Scientist: How does a nanobody grip a helical surface that mixes acidic, basic and hydrophobic side chains? The target is a SiaC family regulatory phosphoprotein domain-containing protein from Bacteroidota, possibly just one domain of it.

Target: MKELIIDKTNSTPSVEFSAETGHLKIDGRSIPENPGDFFERLLDWIDQYYKNPAEVTRFDLNLEYVNSGSSKYLLGIFRILKRKQDEGYKCIINWYYEEDDEAIFSLGEHYKTSVRLPFNLIEYIQ

Starting nanobody: QVQLVESGGGLVQAEGSLRLSCLVSGDVFDFLFMGWYRQAPGKQREFVARINSGGSIKYADSVRGRFTISKDNSKKTLYLQMGSLQPEDTAVYYCRLLYDDDYWGQGTQVTVSS

Predicted structure:
């Protein structure tokens, strides 16, 4: 299965999804006017990936800004991952936030309490 | 509590038409998308068509120009109009709703005879 690679823009994050390793990375800001156009590509890839996934899927999210449409799509993705974990496909979520970014930290806390997946809140300084 | 109930499947001759319906029960606000997927015997489930909350529509290449997805918000119903049906379209067709969770219907059988 081919990797999904999307370059970062001013309004959308970079994406690097590898089926071979099960490492899914999103990095940057997510403030698109039309979140469906961006996130549905990710959802289509994820649906295909789970036909033959890696033994453990690791989803790393390093986001600076997340608008309301993006946050709904991210929750949708986590719900899909939760369903797959209930089917026996292991998944770990790593949510990165900067020390002083209370908005991103609070969003991560919300997801962690809303979705019963292994979900790590990882602080970094810089 | 959200449930999806598909209907409209059946047996049809090649080149025929069918319309599938998916009734959504429960309170649904601000869904992300609704769509149709299908699974033929011995094959994995595949995407057929999707409509998102903004009205954008996507089709699988294999059905483009032959199938039409639409929704009627007042009836809480998603439709799939299938035309120019071929034996390769034989499958169980599933309705999907991505909303506050990932919901799937039980499926409806479509069989296209040659």
């Amino acid at each position: 299965m081919k990797e999904l690679i999307i370059d970062k823009t001013n309004s959308t994050p970079s994406v690097e999804f590898s089926a071979e390793t099960g490492h899914l990375k999103i990095d940057g800001r997510s403030i698109p006017e039309n979140p469906g156009d961006f996130f549905e590509r990710l959802l289509d890839w994820i649906d295909q990936y789970y036909k033959n996934p890696a033994e453990v899927t690791r989803f790393d999210l390093n986001l600076e800004y997340v608008n309301s449409g993006s946050s709904k799509y991210l929750l949708g993705i986590f719900r899909i991952l939760k369903r797959k974990q209930d089917e026996g496909y292991k998944c770990i979520i790593n949510w990165y936030y900067e020390e002083d970014d209370e908005a991103i930290f609070s969003l991560g806390e919300h997801y962690k309490t809303s979705v019963r997946l292994p979900f790590n809140l990882i602080e970094y300084i810089q | 509590q959200v449930q999806l109930v598909e209907s409209g499947g059946g047996l049809v001759q090649a080149e025929g038409s069918l319309r599938l319906s998916c009734l959504v029960s429960g309170d649904v606000f601000d869904f992300l998308f609704m769509g149709w997927y299908r699974q033929a015997p011995g094959k994995q489930r595949e995407f057929v068509a999707r409509i998102n909350s903004g009205g954008s529509i996507k089709y699988a290449d294999s059905v483009r120009g032959r199938f039409t997805i639409s929704k009627d918000n007042s009836k809480k119903t998603l439709y799939l109009q299938m035309g120019s049906l071929q034996p390769e379209d034989t499958a169980v067709y599933y309705c999907r709703l991505l909303y506050d969770d990932d919901y799937w219907g039980q499926g409806t059988q479509v069989t296209v005879s040659s």

Colleague: All structures and binding effects here are predictions from computer-built interfaces, not measurements. Numbering is sequential along each chain, without an antibody scheme. The starting binder pairs opposite charges: its R50, K58 and R96 meet an acidic strip formed by target E40, D44 and D47, while its L32 and L98 supply hydrophobic contact.

Scientist: What does D102E do in the binder's CDR3?

Colleague: The modelled interaction gets stronger, making this candidate the running best. Glutamate keeps the contact with target I80 and the backbone hydrogen bond to target R83, and adds a salt bridge to R83. Its extra reach probably outweighs having target D47's like charge nearby.

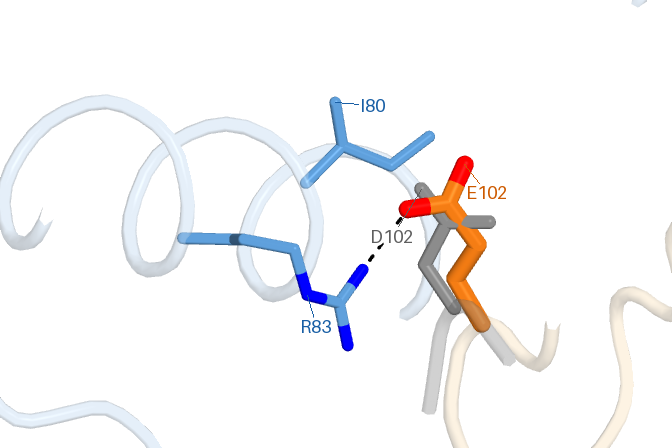
D102E beside target I80 and R83, with the old side chain gray, the new one orange and target residues blue. Here and below, any dashes link polar atoms that lie close in one sampled model; the text counts only contacts that most of the models share.

Scientist: Building on that, what about L32P/L98H?

Colleague: The pair is predicted to be severely damaging, with no reliable binding arrangement. Binder L32 in CDR1 normally lies against target K72 and Y73, and binder L98 in CDR3 against target G76. Proline may distort its loop, and histidine may be too polar, but their effects can't be separated.

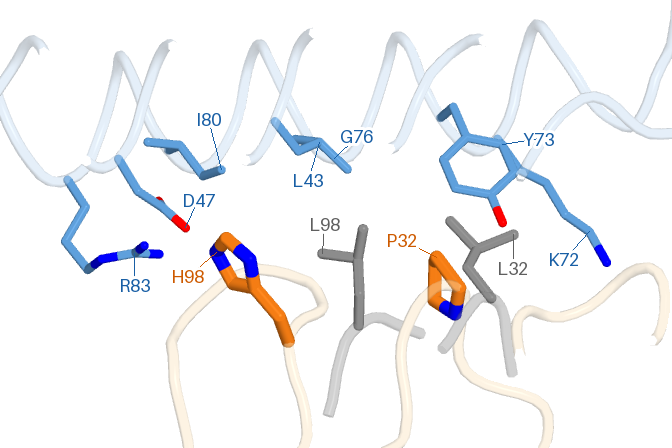
L32P/L98H near target K72, Y73, G76 and I80.

Scientist: And L32I?

Colleague: The modelled interaction gets much weaker. Isoleucine still touches target Y73 but loses the backbone hydrogen bond to it and the contact with target K72. Branching closer to the backbone seems to spoil the fit, even with similar hydrophobicity.

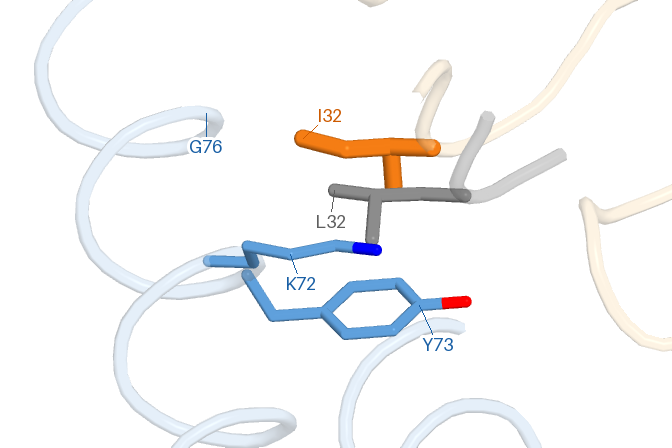
L32I beside target K72, Y73 and G76.

Scientist: How does N52A/R96K fare?

Colleague: Heavy damage is predicted, and the binder's placement becomes uncertain. In the running best, CDR2's N52 only grazes the target, while CDR3's R96 pairs with target D47. Alanine removes a polar group and lysine changes the charge's geometry, so either could matter.

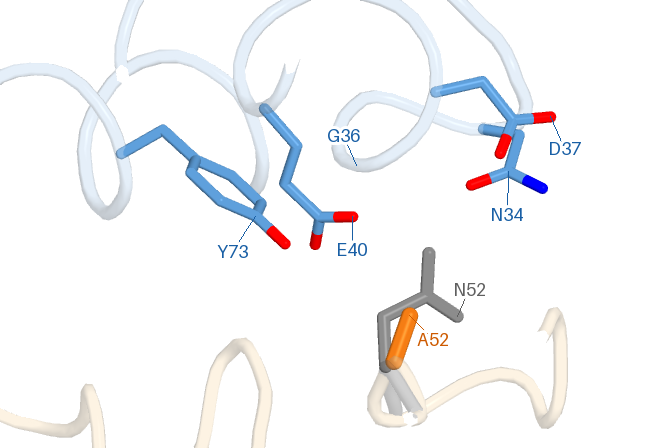
N52A, laid onto the earlier pose, near target G36, D37, E40 and Y73.

Scientist: What happens with F33I/D100S?

Colleague: Predicted binding is far weaker, without a dependable pose. Binder F33 in CDR1 ordinarily rests on target E40 and L43, which isoleucine may cover poorly. Binder D100 in CDR3 hydrogen-bonds to target R79 through its backbone, so serine could act indirectly, through loop shape.

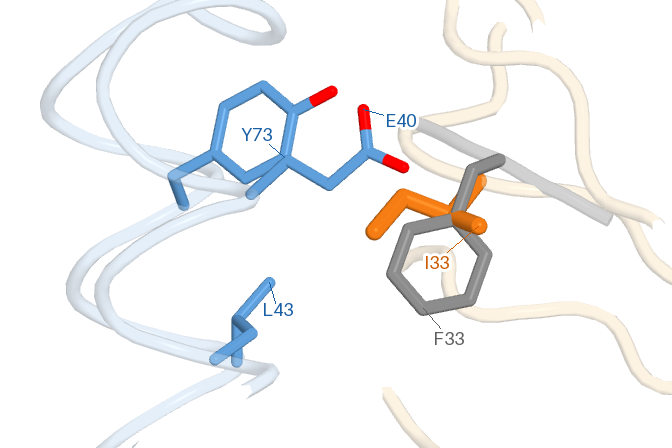
F33I beside target E40, L43 and Y73.

Scientist: And K58R/R96K?

Colleague: This candidate is expected to be very damaging, and no convincing complex emerges. Binder K58 in CDR2 and R96 form salt bridges with target D44 and D47, respectively. Both edits preserve charge, suggesting that shape matters at one position or both.

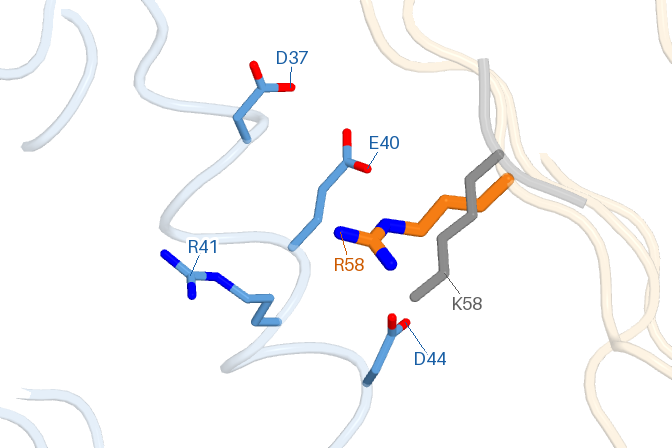
K58R near target D37, E40, R41 and D44.

Scientist: What does F29T do in CDR1?

Colleague: It is predicted to be advantageous and joins D102E in the running best. Neither side chain touches the target consistently, so the contacts don't explain the gain.

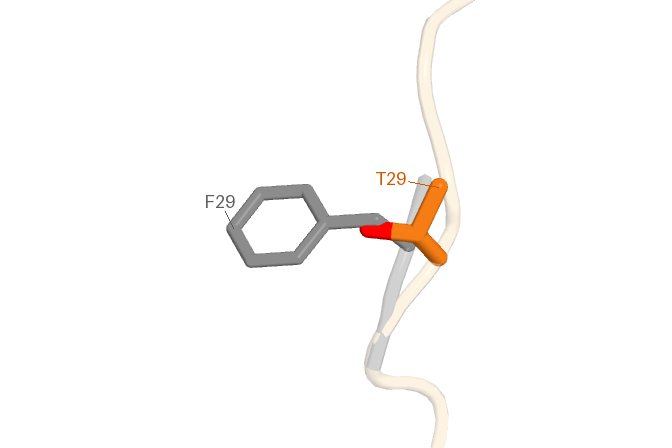
F29T, with no target residue close enough to draw.

Scientist: What about Y99W/E102D in CDR3?

Colleague: The modelled interaction weakens sharply. Neither aromatic at binder position 99 holds a target contact, and aspartate retains glutamate's links to target I80 and R83. Elsewhere, binder S56 loses its hydrogen bond to target D37, and binder D101 its packing against target R79. The cost may be indirect and can't be assigned to either edit.

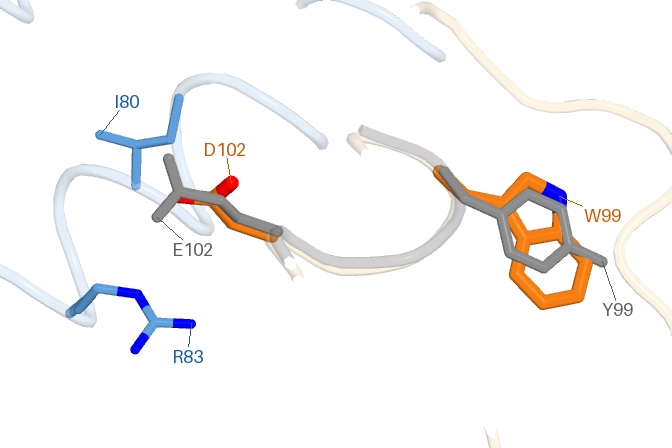
Y99W/E102D with target I80 and R83.

Scientist: And R50Q in CDR2?

Colleague: It is predicted to be highly damaging, leaving the docking unresolved. Binder R50 forms salt bridges with target E40 and D44. Neutral glutamine cannot, which suggests this acidic patch needs a positive partner.

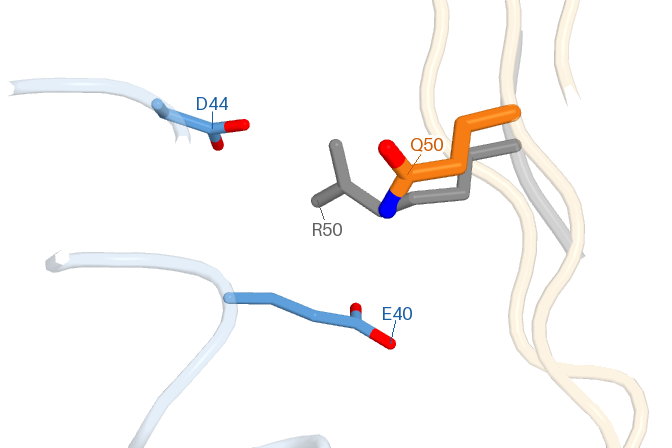
R50Q facing target E40 and D44.

Scientist: How about E102P?

Colleague: Computed binding falls steeply, with no trustworthy pose. Proline removes the carboxylate that pairs with target R83, and may also bend the backbone that hydrogen-bonds to it.

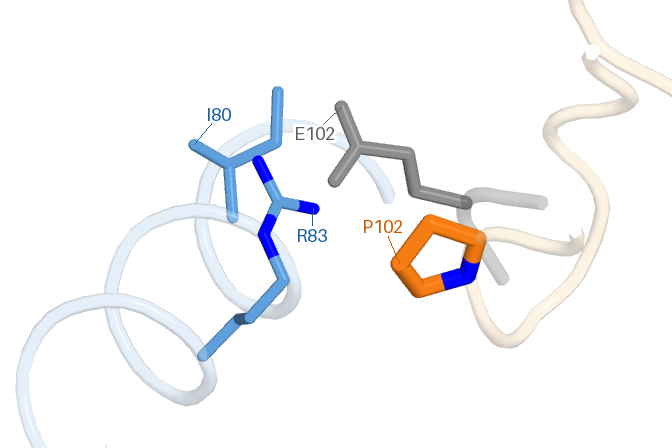
E102P beside target I80 and R83.

Scientist: What does R96H do?

Colleague: The modelled interaction gets weaker. Histidine, shorter and mostly neutral, gives up the salt bridge to target D47 and finds no steady replacement. Binder E102 also loses its contact with target I80 and its backbone bond to target R83, so the disturbance appears to spread.

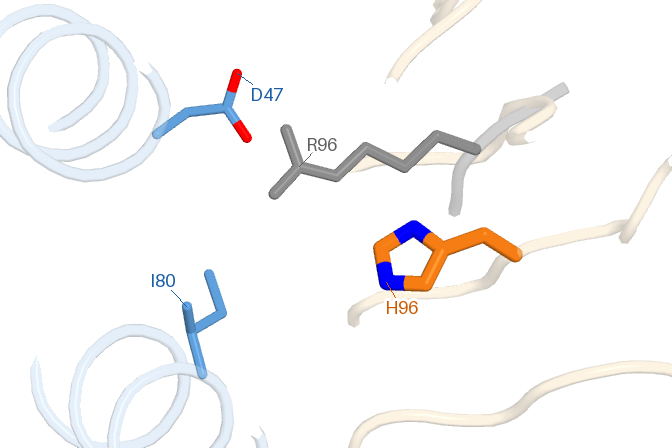
R96H near target D47 and I80.

Scientist: And R96S/E102A?

Colleague: The predicted damage is large, and the binder has no clear placement. These small neutral residues cannot remake the salt bridges to target D47 and R83, a plausible cause, though each edit's share is unknown.

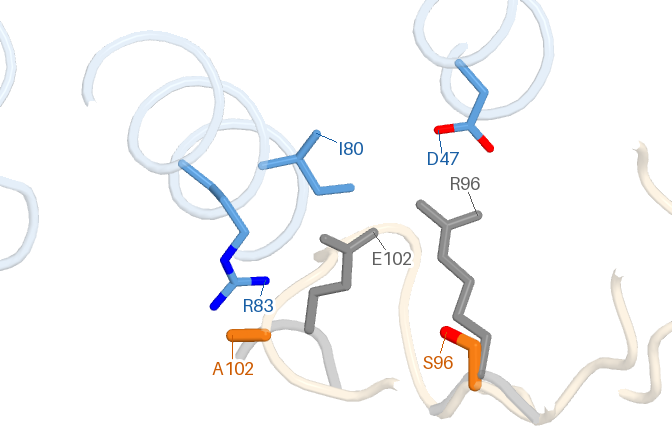
R96S/E102A, laid onto the earlier pose, with target D47, I80 and R83.

Scientist: What comes of D30G/D101I?

Colleague: A much weaker modelled interaction. Binder D30 in CDR1 pairs with target K72, and D101 in CDR3 leans on target R79, but neither replacement keeps a steady contact. Binder E102 loses some contacts too. Removing acids beside basic target residues probably contributes.

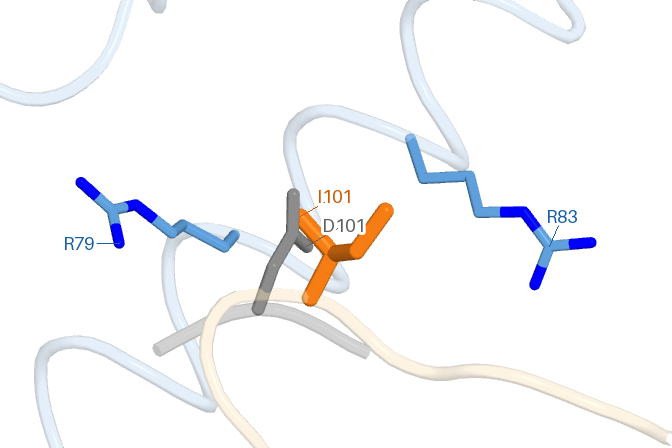
D101I near target R79 and R83.

Scientist: And N52V?

Colleague: It is predicted to be severely damaging, with no credible pose. In the current running best, binder N52 touches and hydrogen-bonds to target E40. Valine's branched, nonpolar side chain cannot make that bond and probably suits the acidic surroundings poorly.

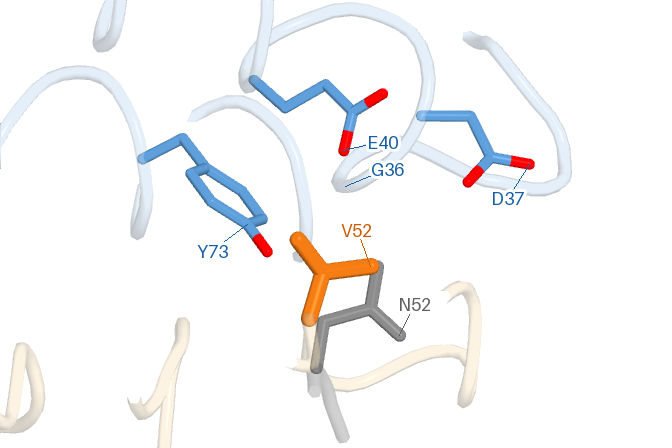
N52V near target G36, D37, E40 and Y73.

Scientist: What about E102I?

Colleague: Expected binding is far weaker, and the complex is uncertain. Isoleucine might suit target I80, but it cannot pair with target R83. As with proline, the missing charge is a likely cause.

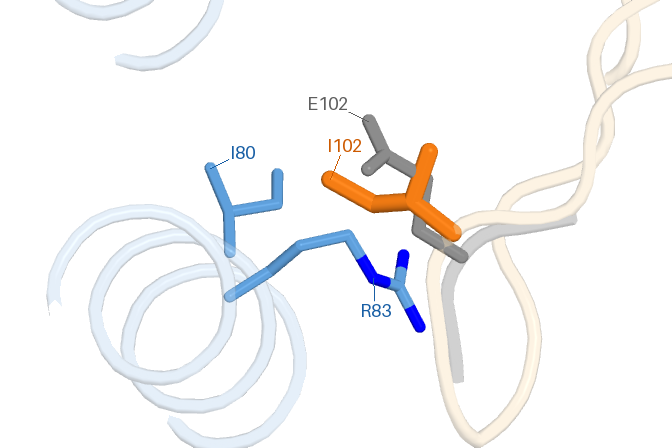
E102I, laid onto the earlier pose, beside target I80 and R83.

Scientist: How does S53G/R96H fare?

Colleague: The modelled interaction gets stronger, and both edits enter the running best. Binder S53 in CDR2 has no lasting contact, whereas glycine makes a backbone hydrogen bond to target Y73, perhaps through added flexibility. Binder F33 now reaches Y73 too. H96 again loses target D47, but binder Y37 in the framework gains a hydrogen bond to it. Since R96H alone is predicted to be damaging in the same background, S53G appears to make the difference.

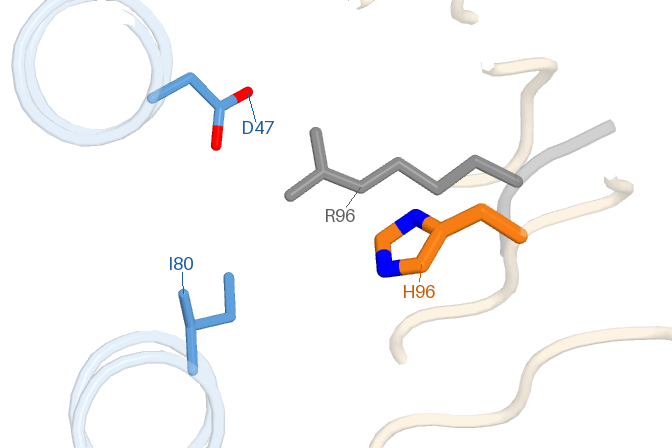
R96H with target D47 and I80.

Scientist: From there, what about R50I/E102H?

Colleague: Major damage is predicted, with no settled arrangement. Binder R50 now pairs with target E40, D44 and D47, and binder E102 with target R83. The edits remove both complementary charges, which probably explains the loss.

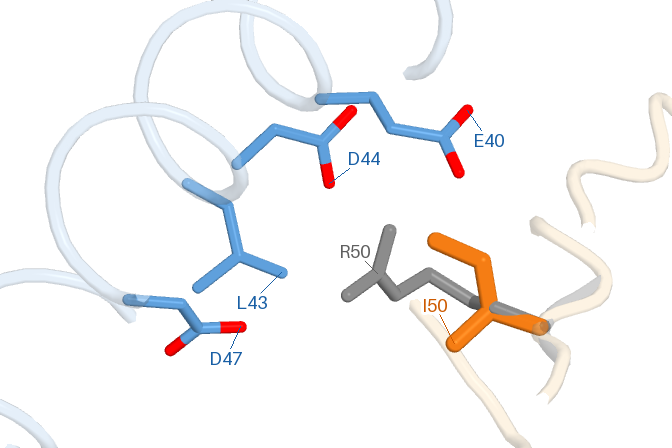
R50I, laid onto the earlier pose, near target E40, L43, D44 and D47.

Scientist: And S56Y/L98I?

Colleague: The computed interaction weakens greatly, and its geometry is unreliable. Binder S56 in CDR2 normally hydrogen-bonds to target D37, while binder L98 sits against target G76. Tyrosine's bulk or isoleucine's branching could each disrupt the fit.

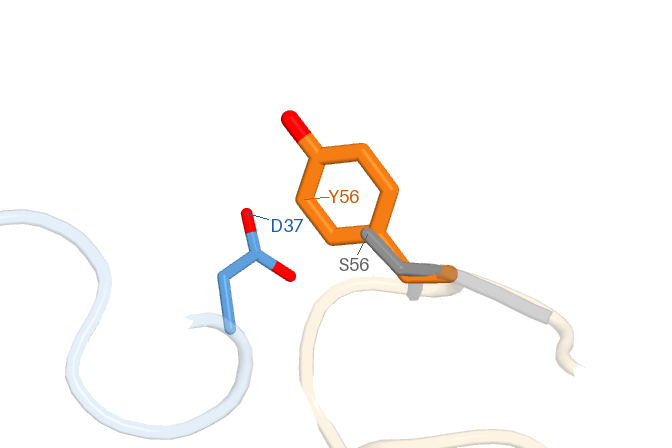
S56Y, laid onto the earlier pose, beside target D37.

Scientist: What does R50K/S56Y do?

Colleague: This candidate is predicted to be very damaging. The binder shifts, lysine keeps only the salt bridge to target D44, and tyrosine loses the bond to target D37 and merely brushes target E40. Lysine probably cannot span the acids as arginine's broad tip does, although S56Y may share the blame.

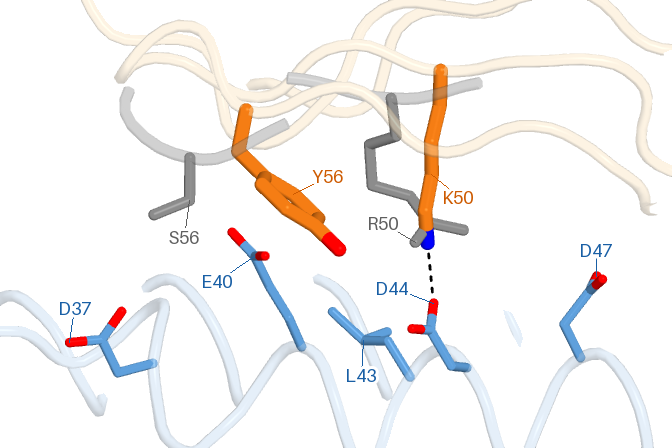
R50K/S56Y near target D37, E40, L43, D44 and D47.

Scientist: Which design is best overall?

Colleague: The one carrying F29T/S53G/R96H/D102E, whose predicted interaction is far stronger than the starting nanobody's.

Its sequence: QVQLVESGGGLVQAEGSLRLSCLVSGDVTDFLFMGWYRQAPGKQREFVARINGGGSIKYADSVRGRFTISKDNSKKTLYLQMGSLQPEDTAVYYCHLLYDDEYWGQGTQVTVSS

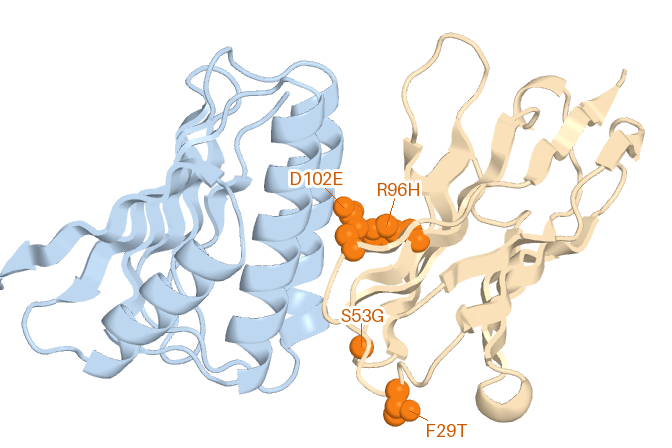
The final complex, with the target pale blue, the binder pale orange and the changed side chains as orange spheres.

Scientist: So what does this target want from a binder?

Colleague: Along the target's acidic strip, the predictions favor positive charges and hydrogen-bond donors. Binder R50 spans target E40, D44 and D47, supported by binder K58, Y37 and the small polar N52 and S56. Opposite target R79 and R83, they favor the binder acids D101 and E102.

Around target Y73, they favor binder leucine at 32, an aromatic ring at 33 and glycine at 53, the glycine seen only alongside H96. Binder L98 covers target G76. The evidence for binder positions 33, 56, 58, 98 and 101 comes from paired edits, so it is less certain, and Y37 is supported only by its contact.

In the binder, the predictions argue against neutralizing 50 or 102, putting valine at 52, and giving up R96 without a compensating edit. Even leucine to isoleucine at 32 is disfavored, so this surface seems to need matching shape as well as matching charge.